Interviewer: Let's start with the two chains. The target is a methyl-accepting chemotaxis protein from Pseudomonas, though this stretch may be only one domain of it: MRDLTHTAGAGGSDALVVSIPCNPPLNPLTLRQQPLISQTAEDASKGQKQVQQAVTAINTVTVEITDSTQRVEAFAGQIHDITKALEVIRGIAEQTNLLALNAAIAAARTGEQGRDFAVVADEVRALAHRTQSSTGEIEAMIDRIRNGVDEAVHAM
The binder is a 65-residue miniprotein, and it starts out as: MSNSSIRRAIRDAKRQLRRLVARDEKITKKLFKFFMKKNGGNSKSFRKQFASLMAPLKKLKKILS

Here is the predicted structure of the unmutated complex.
């Protein structure tokens, strides 16, 4: 038996003998070392593959977060546009109500039957009032949409 | 709410707004038609007020389309 120390390290997993410059013939110690060396290279290759898979997964999540952020910004923009349109409609309903009143006053002063104009003016004002009520209902829909978007942001 | 639920809710809100705009346009036109019939077209001030309402309505219909 030879305690050949062409050379062994200090024990443990890094007990590698450095620098054997030629291909020595196989012997019992060399046969044991060959399976160990092959297993270590396989383990290093598996570790590198696992790191690469983790990097790929991180990149995928990053892309998904970016896509989600862009969708939320688009929803916020659409909510803003709808809110602006609702404000315009509410203002138009108010102006229509006032126009109907002014029309009834002007017609009465020009000698037409004020009763007929009062009926039509009341009908137009009632329809304008229903429009204002409907804008309130749509505002509630928008608030629910806004809350849904906020929940989606917080789930991210 | 899912993304598809949010998208559907936005679409529904737009549809309701289009209905309101159409109704307001109809109301305004009804008043104009009635007033012009009863007064023989003789109110320059009323015509101006009517025109100032119809321009924003037309623009809003385009935005909501």
């Amino acid at each position: 038996m030879r305690d050949l120390t062409h050379t062994a390290g200090a024990g443990g997993s890094d007990a590698l003998v450095v620098s054997i410059p030629c291909n020595p013939p196989l012997n019992p110690l060399t046969l044991r070392q060959q399976p160990l060396i092959s297993q270590t290279a396989e383990d290093a290759s598996k570790g590198q593959k696992q790191v690469q898979q983790a990097v790929t997964a991180i990149n995928t999540v990053t892309v998904e977060i970016t896509d989600s952020t862009q969708r939320v910004e688009a929803f916020a923009g659409q909510i803003h546009d709808i809110t602006k349109a609702l404000e315009v409609i509410r203002g138009i309903a108010e102006q229509t109500n006032l126009l109907a009143l002014n029309a009834a006053i002007a017609a009465a002063r020009t000698g037409e039957q004020g009763r007929d104009f009062a009926v039509v003016a009341d009908e137009v004002r009632a329809l304008a009032h229903r429009t204002q009520s409907s804008t309130g209902e749509i505002e509630a829909m928008i608030d629910r949409i806004r809350n849904g978007v906020d929940e989606a942001v917080h789930a991210m | 709410m899912s993304n598809s639920s949010i998208r559907r809710a936005i679409r529904d809100a737009k549809r309701q707004l289009r209905r309101l705009v159409a109704r307001d346009e109809k109301i305004t036109k009804k008043l104009f038609k009635f007033f012009m019939k009863k007064n023989g077209g003789n109110s320059k001030s009323f015509r101006k007020q009517f025109a100032s309402l119809m321009a924003p309505l037309k623009k809003l219909k385009k935005i909501l389309s």
Where on the target does it sit?

Designer: On a surface built almost entirely from helices. Much of it is greasy: the target's I82, L86, I89, I92, L99, V124, L127, I138, M141 and I145 all take part. Polar and charged residues interrupt that, notably the target's T96, T131, D116 and E123. The binder lays two helices there. Helix 1 supplies most of the contacts, including a hydrogen bond from the binder's D24 to the target's T131, and helix 2 adds more along the target's A85, I92, Q95 and L99. Nobody has made or tested any binder discussed here; the structures and the binding effects alike are computed predictions.

Interviewer: The first round makes three swaps together: Q16V in helix 1, with F46I and L53I in helix 2. What do the old residues touch?

Designer: The binder's Q16 lies against the target's I138, F46 against L99 and A103, and L53 against Q95. With all three changed, predicted affinity is about level, so the starting design stays the current lead. V16 keeps I138, I46 trades A103 for N102, and I53 adds T96 and L99 to Q95. My inference is that one greasy side chain does much the same job as another here, but three swaps at once can't be told apart.

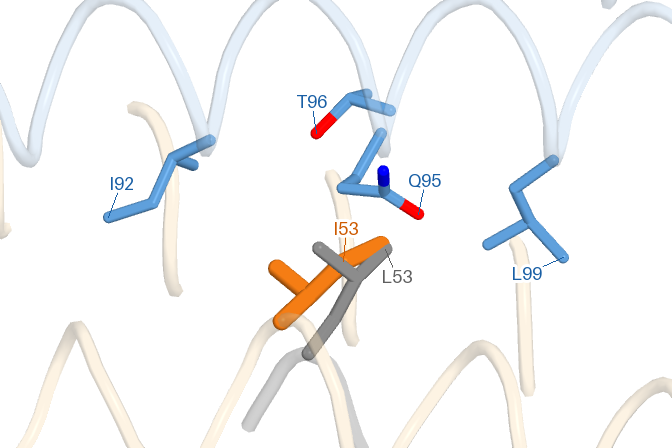
Close-up of L53I, with the old side chain in gray, the new one in orange and the target's I92, Q95, T96 and L99 in blue. Each close-up shows one of several predicted models, with close polar atoms joined by dashes; the text goes by what most predictions agree on, which may be fewer bonds.

Interviewer: Next is a single swap on the starting design, A13V in helix 1.

Designer: A13 is small and only grazes the target's I82 and M141. The swap comes out ahead in the prediction, and A13V becomes the current lead. V13 now rests against I82, M141 and I142. The likely reason is that valine offers more greasy surface to a greasy patch, and as the only swap it can take the credit.

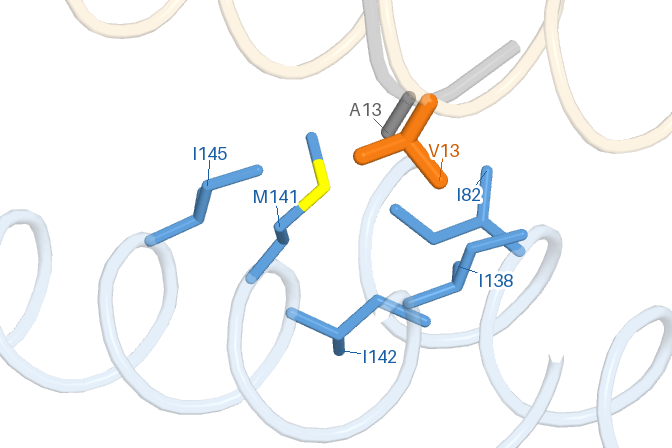
Close-up of A13V beside the target's I82, I138, M141, I142 and I145.

Interviewer: On top of that lead come I10M and F34M, both in helix 1. What is at stake?

Designer: I10 sits on the target's Q78 and I145, while F34 covers D116, F117 and V120. The pair is predicted to bind much worse, so neither swap is kept. Oddly, the contacts don't shrink: M10 reaches Q78, I79, I82 and I145, and M34 holds the same three residues as F34. The contacts therefore don't explain the drop, and the round can't say which methionine is to blame.

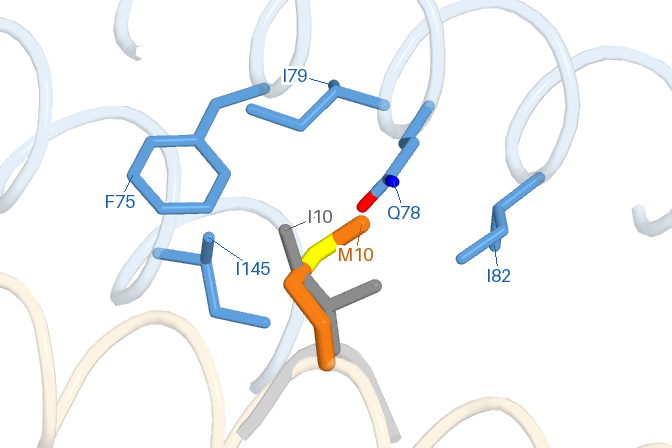
Close-up of I10M with the target's F75, Q78, I79, I82 and I145.

Interviewer: The same position then gets a much larger residue, alone: I10W.

Designer: The isoleucine being replaced still touches the target's Q78 and I145. Tryptophan ranks far lower than the current lead, which stands. The model can't settle on a placement it trusts, so there are no new contacts to describe. I'd infer that the side chain is too bulky for this spot.

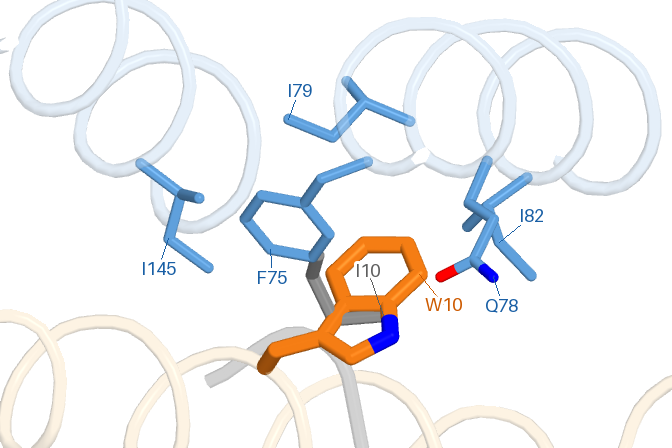
Close-up of I10W with the target's F75, Q78, I79, I82 and I145.

Interviewer: Now three helix 1 swaps at once: A9G, V13P and K30Y.

Designer: A9 rests on the target's I145, V13 on I82, M141 and I142, and K30 comes only loosely near E123. Together the swaps are predicted to destabilize the complex severely, and the lead is unchanged. Again no reliable placement emerges. Proline fits poorly inside a helix, which is a plausible cause, but the round doesn't separate it from the other two.

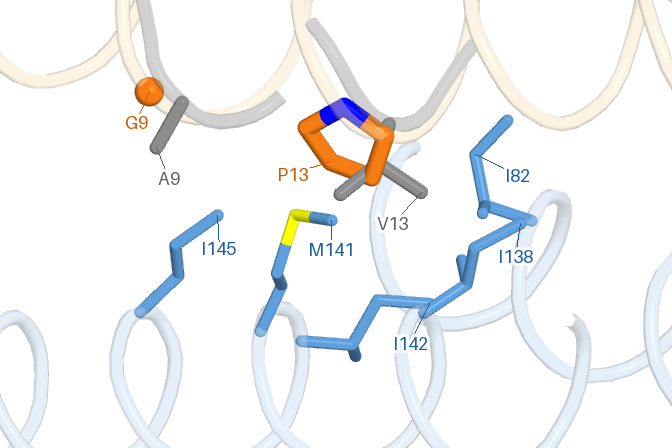
Close-up of V13P and A9G near the target's I82, I138, M141, I142 and I145.

Interviewer: A9 comes up again, this time as A9V, paired with F34Y.

Designer: A9 still touches the target's I145, and F34 still covers D116, F117 and V120. The pair ranks lower than the current lead and is dropped. V9 keeps I145, and Y34 keeps F117 and V120 but lets go of D116. Elsewhere the binder's M1 loses G148, I6 loses V149 and Q16 loses M141, while K38 gains a hydrogen bond to the backbone of the target's Q113. The lost greasy contacts may outweigh that gain, though I can't assign the loss to either swap.

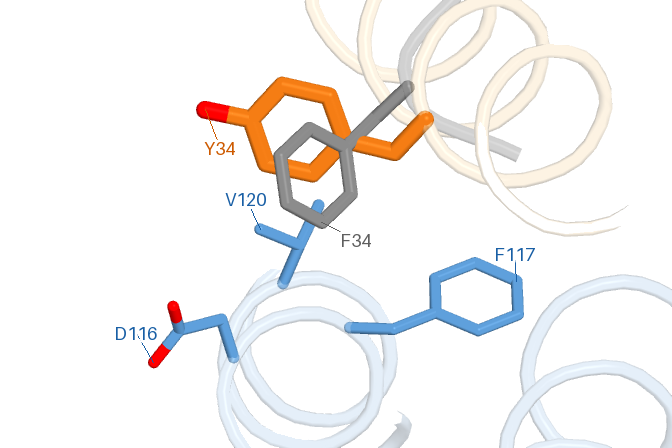
Close-up of F34Y with the target's D116, F117 and V120.

Interviewer: One position further along, F35M is tried by itself.

Designer: F35 lies against the target's A103, A106 and F117. Predicted affinity hardly moves, so the lead stays as it is. M35 holds A103 and F117 and gives up A106. Methionine is also greasy and fairly large, which probably explains why it can stand in for the ring.

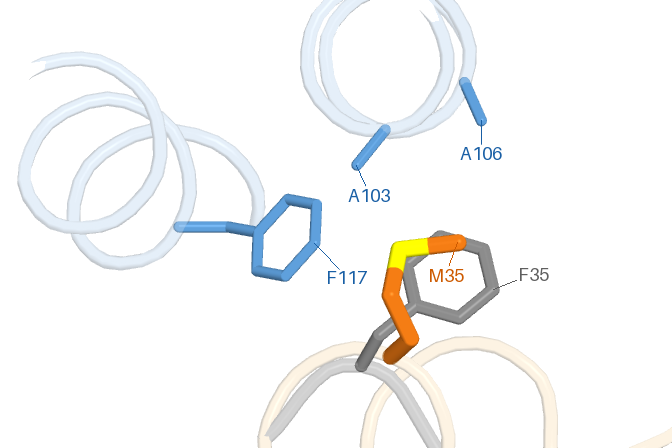
Close-up of F35M with the target's A103, A106 and F117.

Interviewer: Over to helix 2 for F50E, which puts a negative charge where there was an aromatic ring.

Designer: F50 makes no lasting contact with the target in this model. Even so, the swap is predicted to bind worse, and F50 stays. E50 makes no lasting contact either, while the binder's R7 picks up the target's F75 and F32 picks up L99. Those changes don't account for the loss. At most I'd suspect that a charge is unwelcome so near a greasy surface.

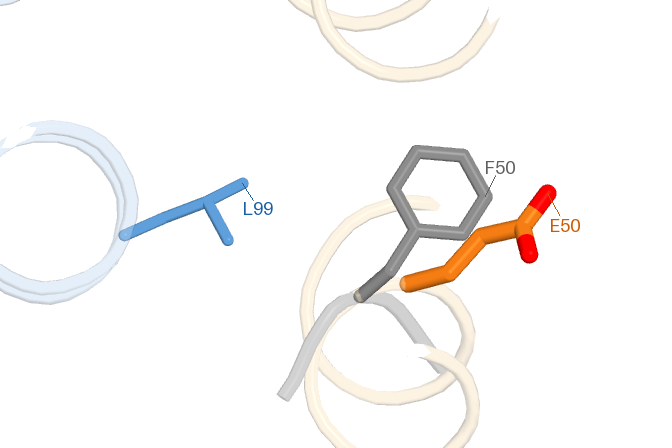
Close-up of F50E with the target's L99.

Interviewer: Back in helix 1, L17I and F35V arrive together.

Designer: L17 is well buried, touching the target's I82, L86, I89 and I138, and F35 again has A103, A106 and F117. The pair comes out behind in the prediction, so the lead holds. I17 keeps only L86 and I138, and V35 keeps only F117. Less greasy contact at both positions is the likely reason, even though the binder's R7, L20 and D24 each gain a contact elsewhere.

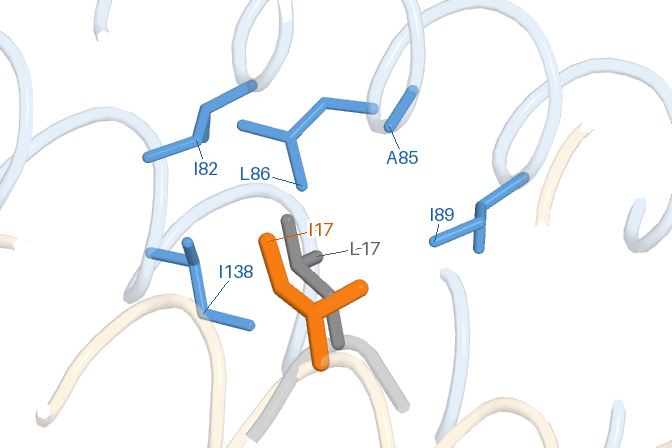
Close-up of L17I with the target's I82, A85, L86, I89 and I138.

Interviewer: Three more swaps on the A13V design: D24E and L31F in helix 1, and F46L in helix 2.

Designer: D24 makes its hydrogen bond to the target's T131, L31 sits among L99, A100 and V124, and F46 touches L99. The trio is predicted to stabilize the complex, and all three swaps carry forward into a new current lead. E24 now hydrogen-bonds to both T96 and T131 and also lies against I92. F31 adds A103 to the contacts L31 had, while L46 loses its steady hold. The extra hydrogen bond and the larger greasy ring both look helpful, but no single swap can claim the gain.

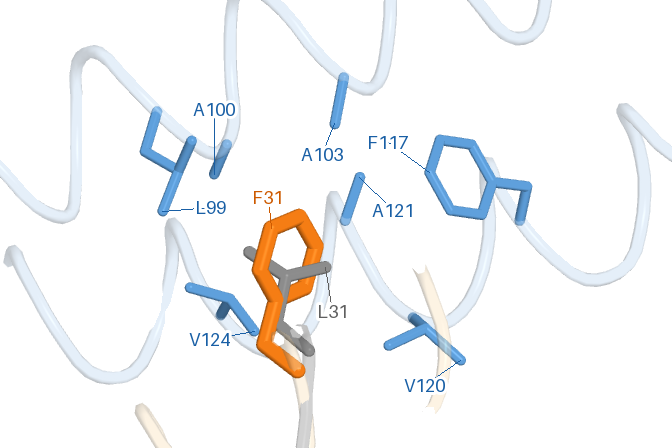
Close-up of L31F with the target's L99, A100, A103, F117, V120, A121 and V124.

Interviewer: With that lead in place, E24 is swapped for an aromatic: E24Y.

Designer: That glutamate has hydrogen bonds to the target's T96 and T131, plus contact with I92. Predicted affinity decreases sharply, and E24 is kept. Y24 touches I92, T96, L127 and T131, so it isn't short of contact, but it hydrogen-bonds only to T96. The binder's L17 also loses I82 and L86, and R7 ends up near the target's R71, where like charges repel. Losing the bond to T131 is my best inference for the cause.

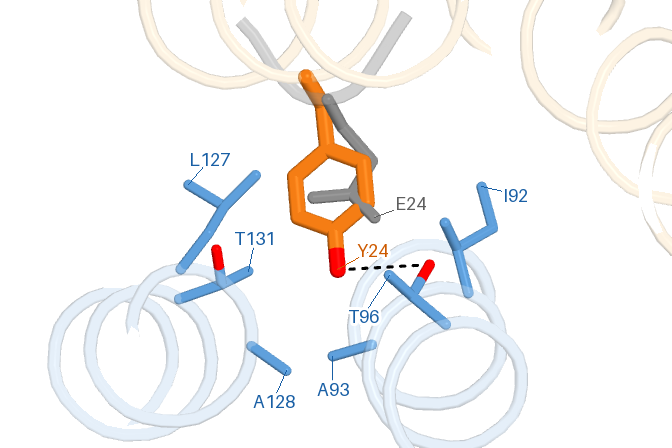
Close-up of E24Y with the target's I92, A93, T96, L127, A128 and T131.

Interviewer: The same glutamate is then turned into a positive charge, E24R, alongside M1A in the loop at the start of the chain.

Designer: M1 touches the target's G148, and E24 has the T96 and T131 hydrogen bonds and the I92 contact. The pair ranks far lower than the lead and goes no further. The model offers no dependable placement. Reversing the charge at position 24 is a reasonable suspect, but M1A changed too, so the blame stays shared.

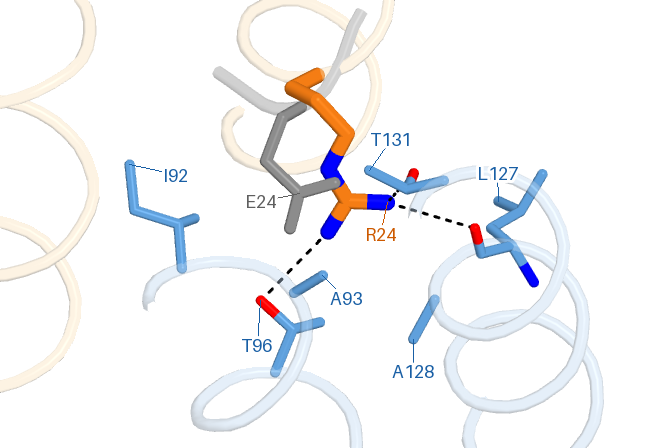
Close-up of E24R with the target's I92, A93, T96, L127, A128 and T131.

Interviewer: What about R7H with I27L, both in helix 1?

Designer: R7 only brushes the target's F75, while I27 sits firmly on V124 and L127. The two swaps together are predicted to bind worse, so the lead stands. Yet H7 brushes F75 just as R7 did, and L27 holds the same two residues as I27. What slips is nearby: the binder's Q16 loses M141 and L17 loses I89. That may contribute, but the direct contacts don't explain the result.

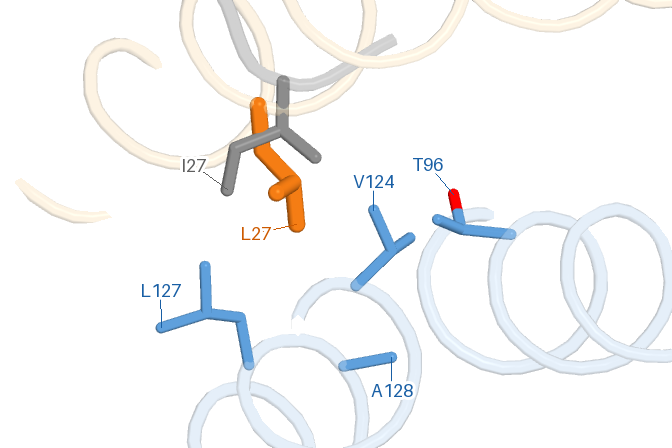
Close-up of I27L with the target's T96, V124, L127 and A128.

Interviewer: Position 24 is tested once more, now with a purely greasy side chain: E24I.

Designer: So the two hydrogen bonds to the target's T96 and T131 are at stake again, along with I92. The swap is predicted to destabilize the complex strongly, and the glutamate remains. I24 makes only light contact with I89, I92, L127 and T131, and it can't form hydrogen bonds through its side chain. The binder's L17 loses I82 and L86 here as well. Greasy bulk seems unable to replace a polar group facing two threonines.

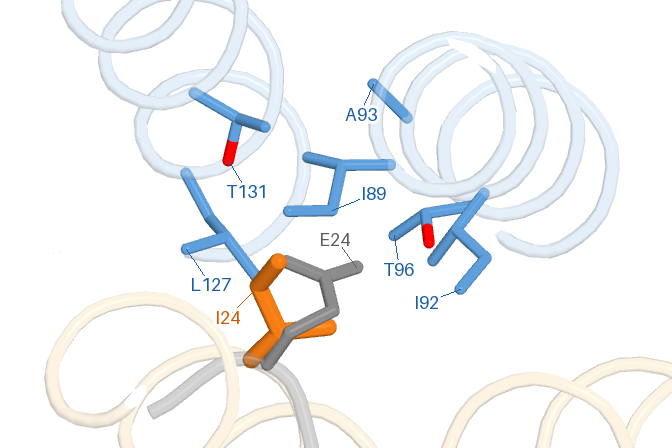
Close-up of E24I with the target's I89, I92, A93, T96, L127 and T131.

Interviewer: The next three swaps span both helices: L20I, L60A and L64D.

Designer: L20 touches the target's I89, T131 and S134, L60 covers A85, V88 and I89, and L64 lies lightly near A85. The set comes out behind in the prediction and is set aside. I20 keeps only S134, A60 just skims I89, and D64 has no steady contact. Lost greasy contact is the likely theme, but the three can't be separated.

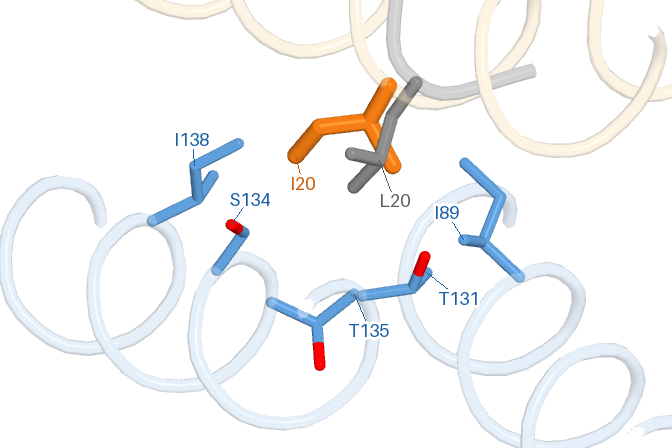
Close-up of L20I with the target's I89, T131, S134, T135 and I138.

Interviewer: L17I returns, joined by I27L and F35Y.

Designer: In this lead L17 touches the target's I82, L86, I89 and I138, I27 touches V124 and L127, and F35 touches F117. The trio ranks lower, and nothing carries over. I17 keeps I89 and I138 but loses I82 and L86. L27 matches I27, and Y35 gains A103 while holding F117. The weaker grip at position 17 is the visible loss, so I'd lean that way without calling it proven.

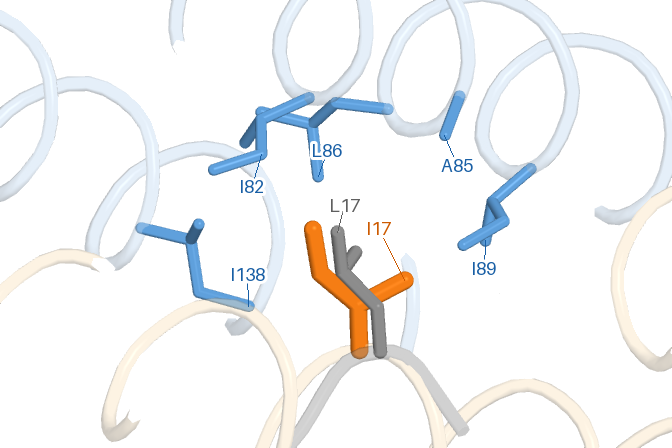
Close-up of L17I with the target's I82, A85, L86, I89 and I138.

Interviewer: L60A also returns, now with G40L in the loop between the helices.

Designer: G40 has no steady contact with the target, and L60 rests on A85, V88 and I89. Predicted affinity increases by a large margin, and both swaps join the current lead. The direct contacts don't explain it: L40 comes only lightly near E112, and A60 merely skims V88 and I89. Elsewhere the binder's F31 gains F117 but loses L99, and L46 gains N102. Replacing a flexible glycine may steady the loop, but that is a guess, and the pair isn't split.

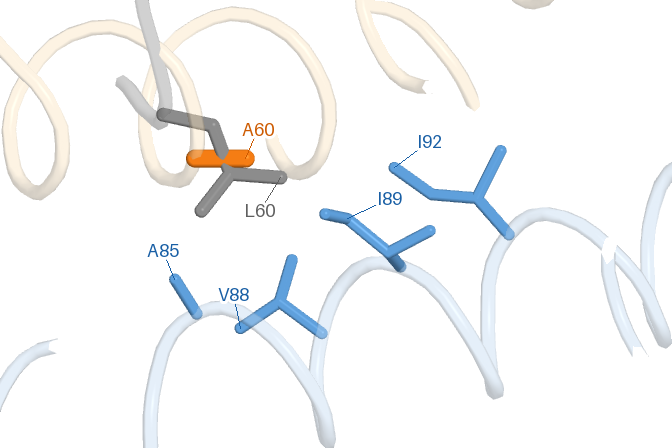
Close-up of L60A with the target's A85, V88, I89 and I92.

Interviewer: Then a lone swap at the very start of the chain, M1L.

Designer: M1 touches the target's G148. The prediction shows essentially no change, so the lead keeps its methionine. L1 touches G148 too, and the binder's K38 forms a salt bridge with D116. One greasy side chain replacing another is probably why so little happens.

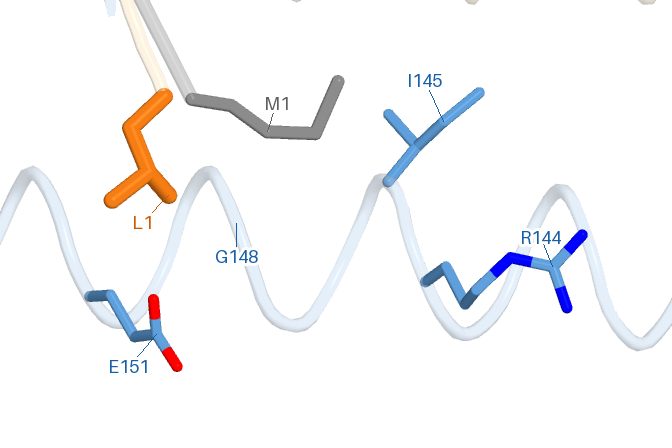
Close-up of M1L with the target's R144, I145, G148 and E151.

Interviewer: And F34T with K38N, near the end of helix 1?

Designer: F34 lies on the target's F117 and V120, and K38 passes loosely by E112. The pair ranks about even with the lead, which isn't replaced. T34 still reaches F117 and V120, N38 settles on F117, and the binder's K30 forms a salt bridge with E123. The retained contacts probably explain the level result.

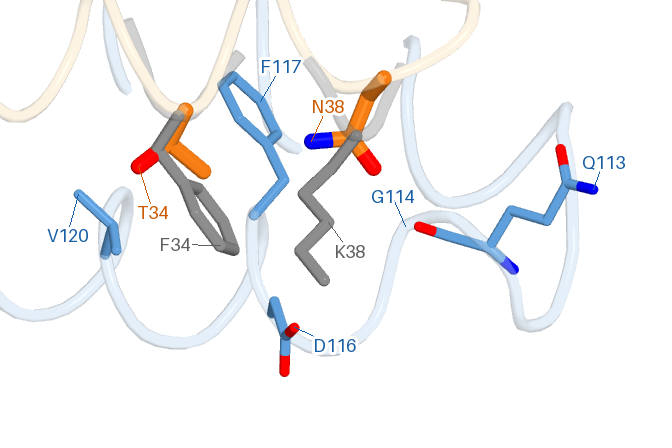
Close-up of F34T and K38N with the target's Q113, G114, D116, F117 and V120.

Interviewer: Which design ends up on top overall?

Designer: The one that added G40L and L60A. It carries A13V, D24E, L31F, F46L, G40L and L60A, and it is predicted to bind far better than the starting design. Its sequence is: MSNSSIRRAIRDVKRQLRRLVAREEKITKKFFKFFMKKNLGNSKSLRKQFASLMAPLKKAKKILS

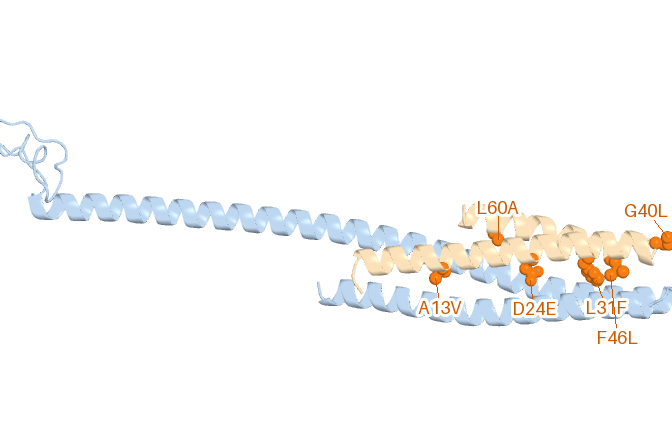
The whole final complex, with the target in pale blue, the binder in pale orange and the side chains that differ from the start as orange spheres.

Interviewer: So what does this target want from a binder?

Designer: The predictions favor a greasy helix 1 with one well-placed acid. Position 24 is the clearest case: glutamate reaches the target's T96 and T131, while tyrosine and isoleucine each fail badly alone, and arginine fails in company. Position 13 wants valine rather than alanine, against I82, M141 and I142. Position 10 should stay isoleucine: tryptophan alone is far worse, and methionine fell in a pair. Leucine at 17 looks worth keeping, though isoleucine was never tried there by itself. Phenylalanine at 31 suits the pocket around A100, A103, F117 and V124, but it arrived with other swaps.

Interviewer: Where is there freedom, and what should be avoided?

Designer: Position 1 accepts leucine, 35 accepts methionine, and 34 accepts threonine when paired with K38N. In helix 2, L53 and L57 rest on the target's I92, and a greasy residue at 50 is favored over a charge. Position 60 doesn't seem to need a large side chain, since alanine sits in the best design, though it also appeared in a losing set. Avoid oversized rings at 10 and anything at 24 that gives up the paired hydrogen bonds, and be wary of proline within helix 1.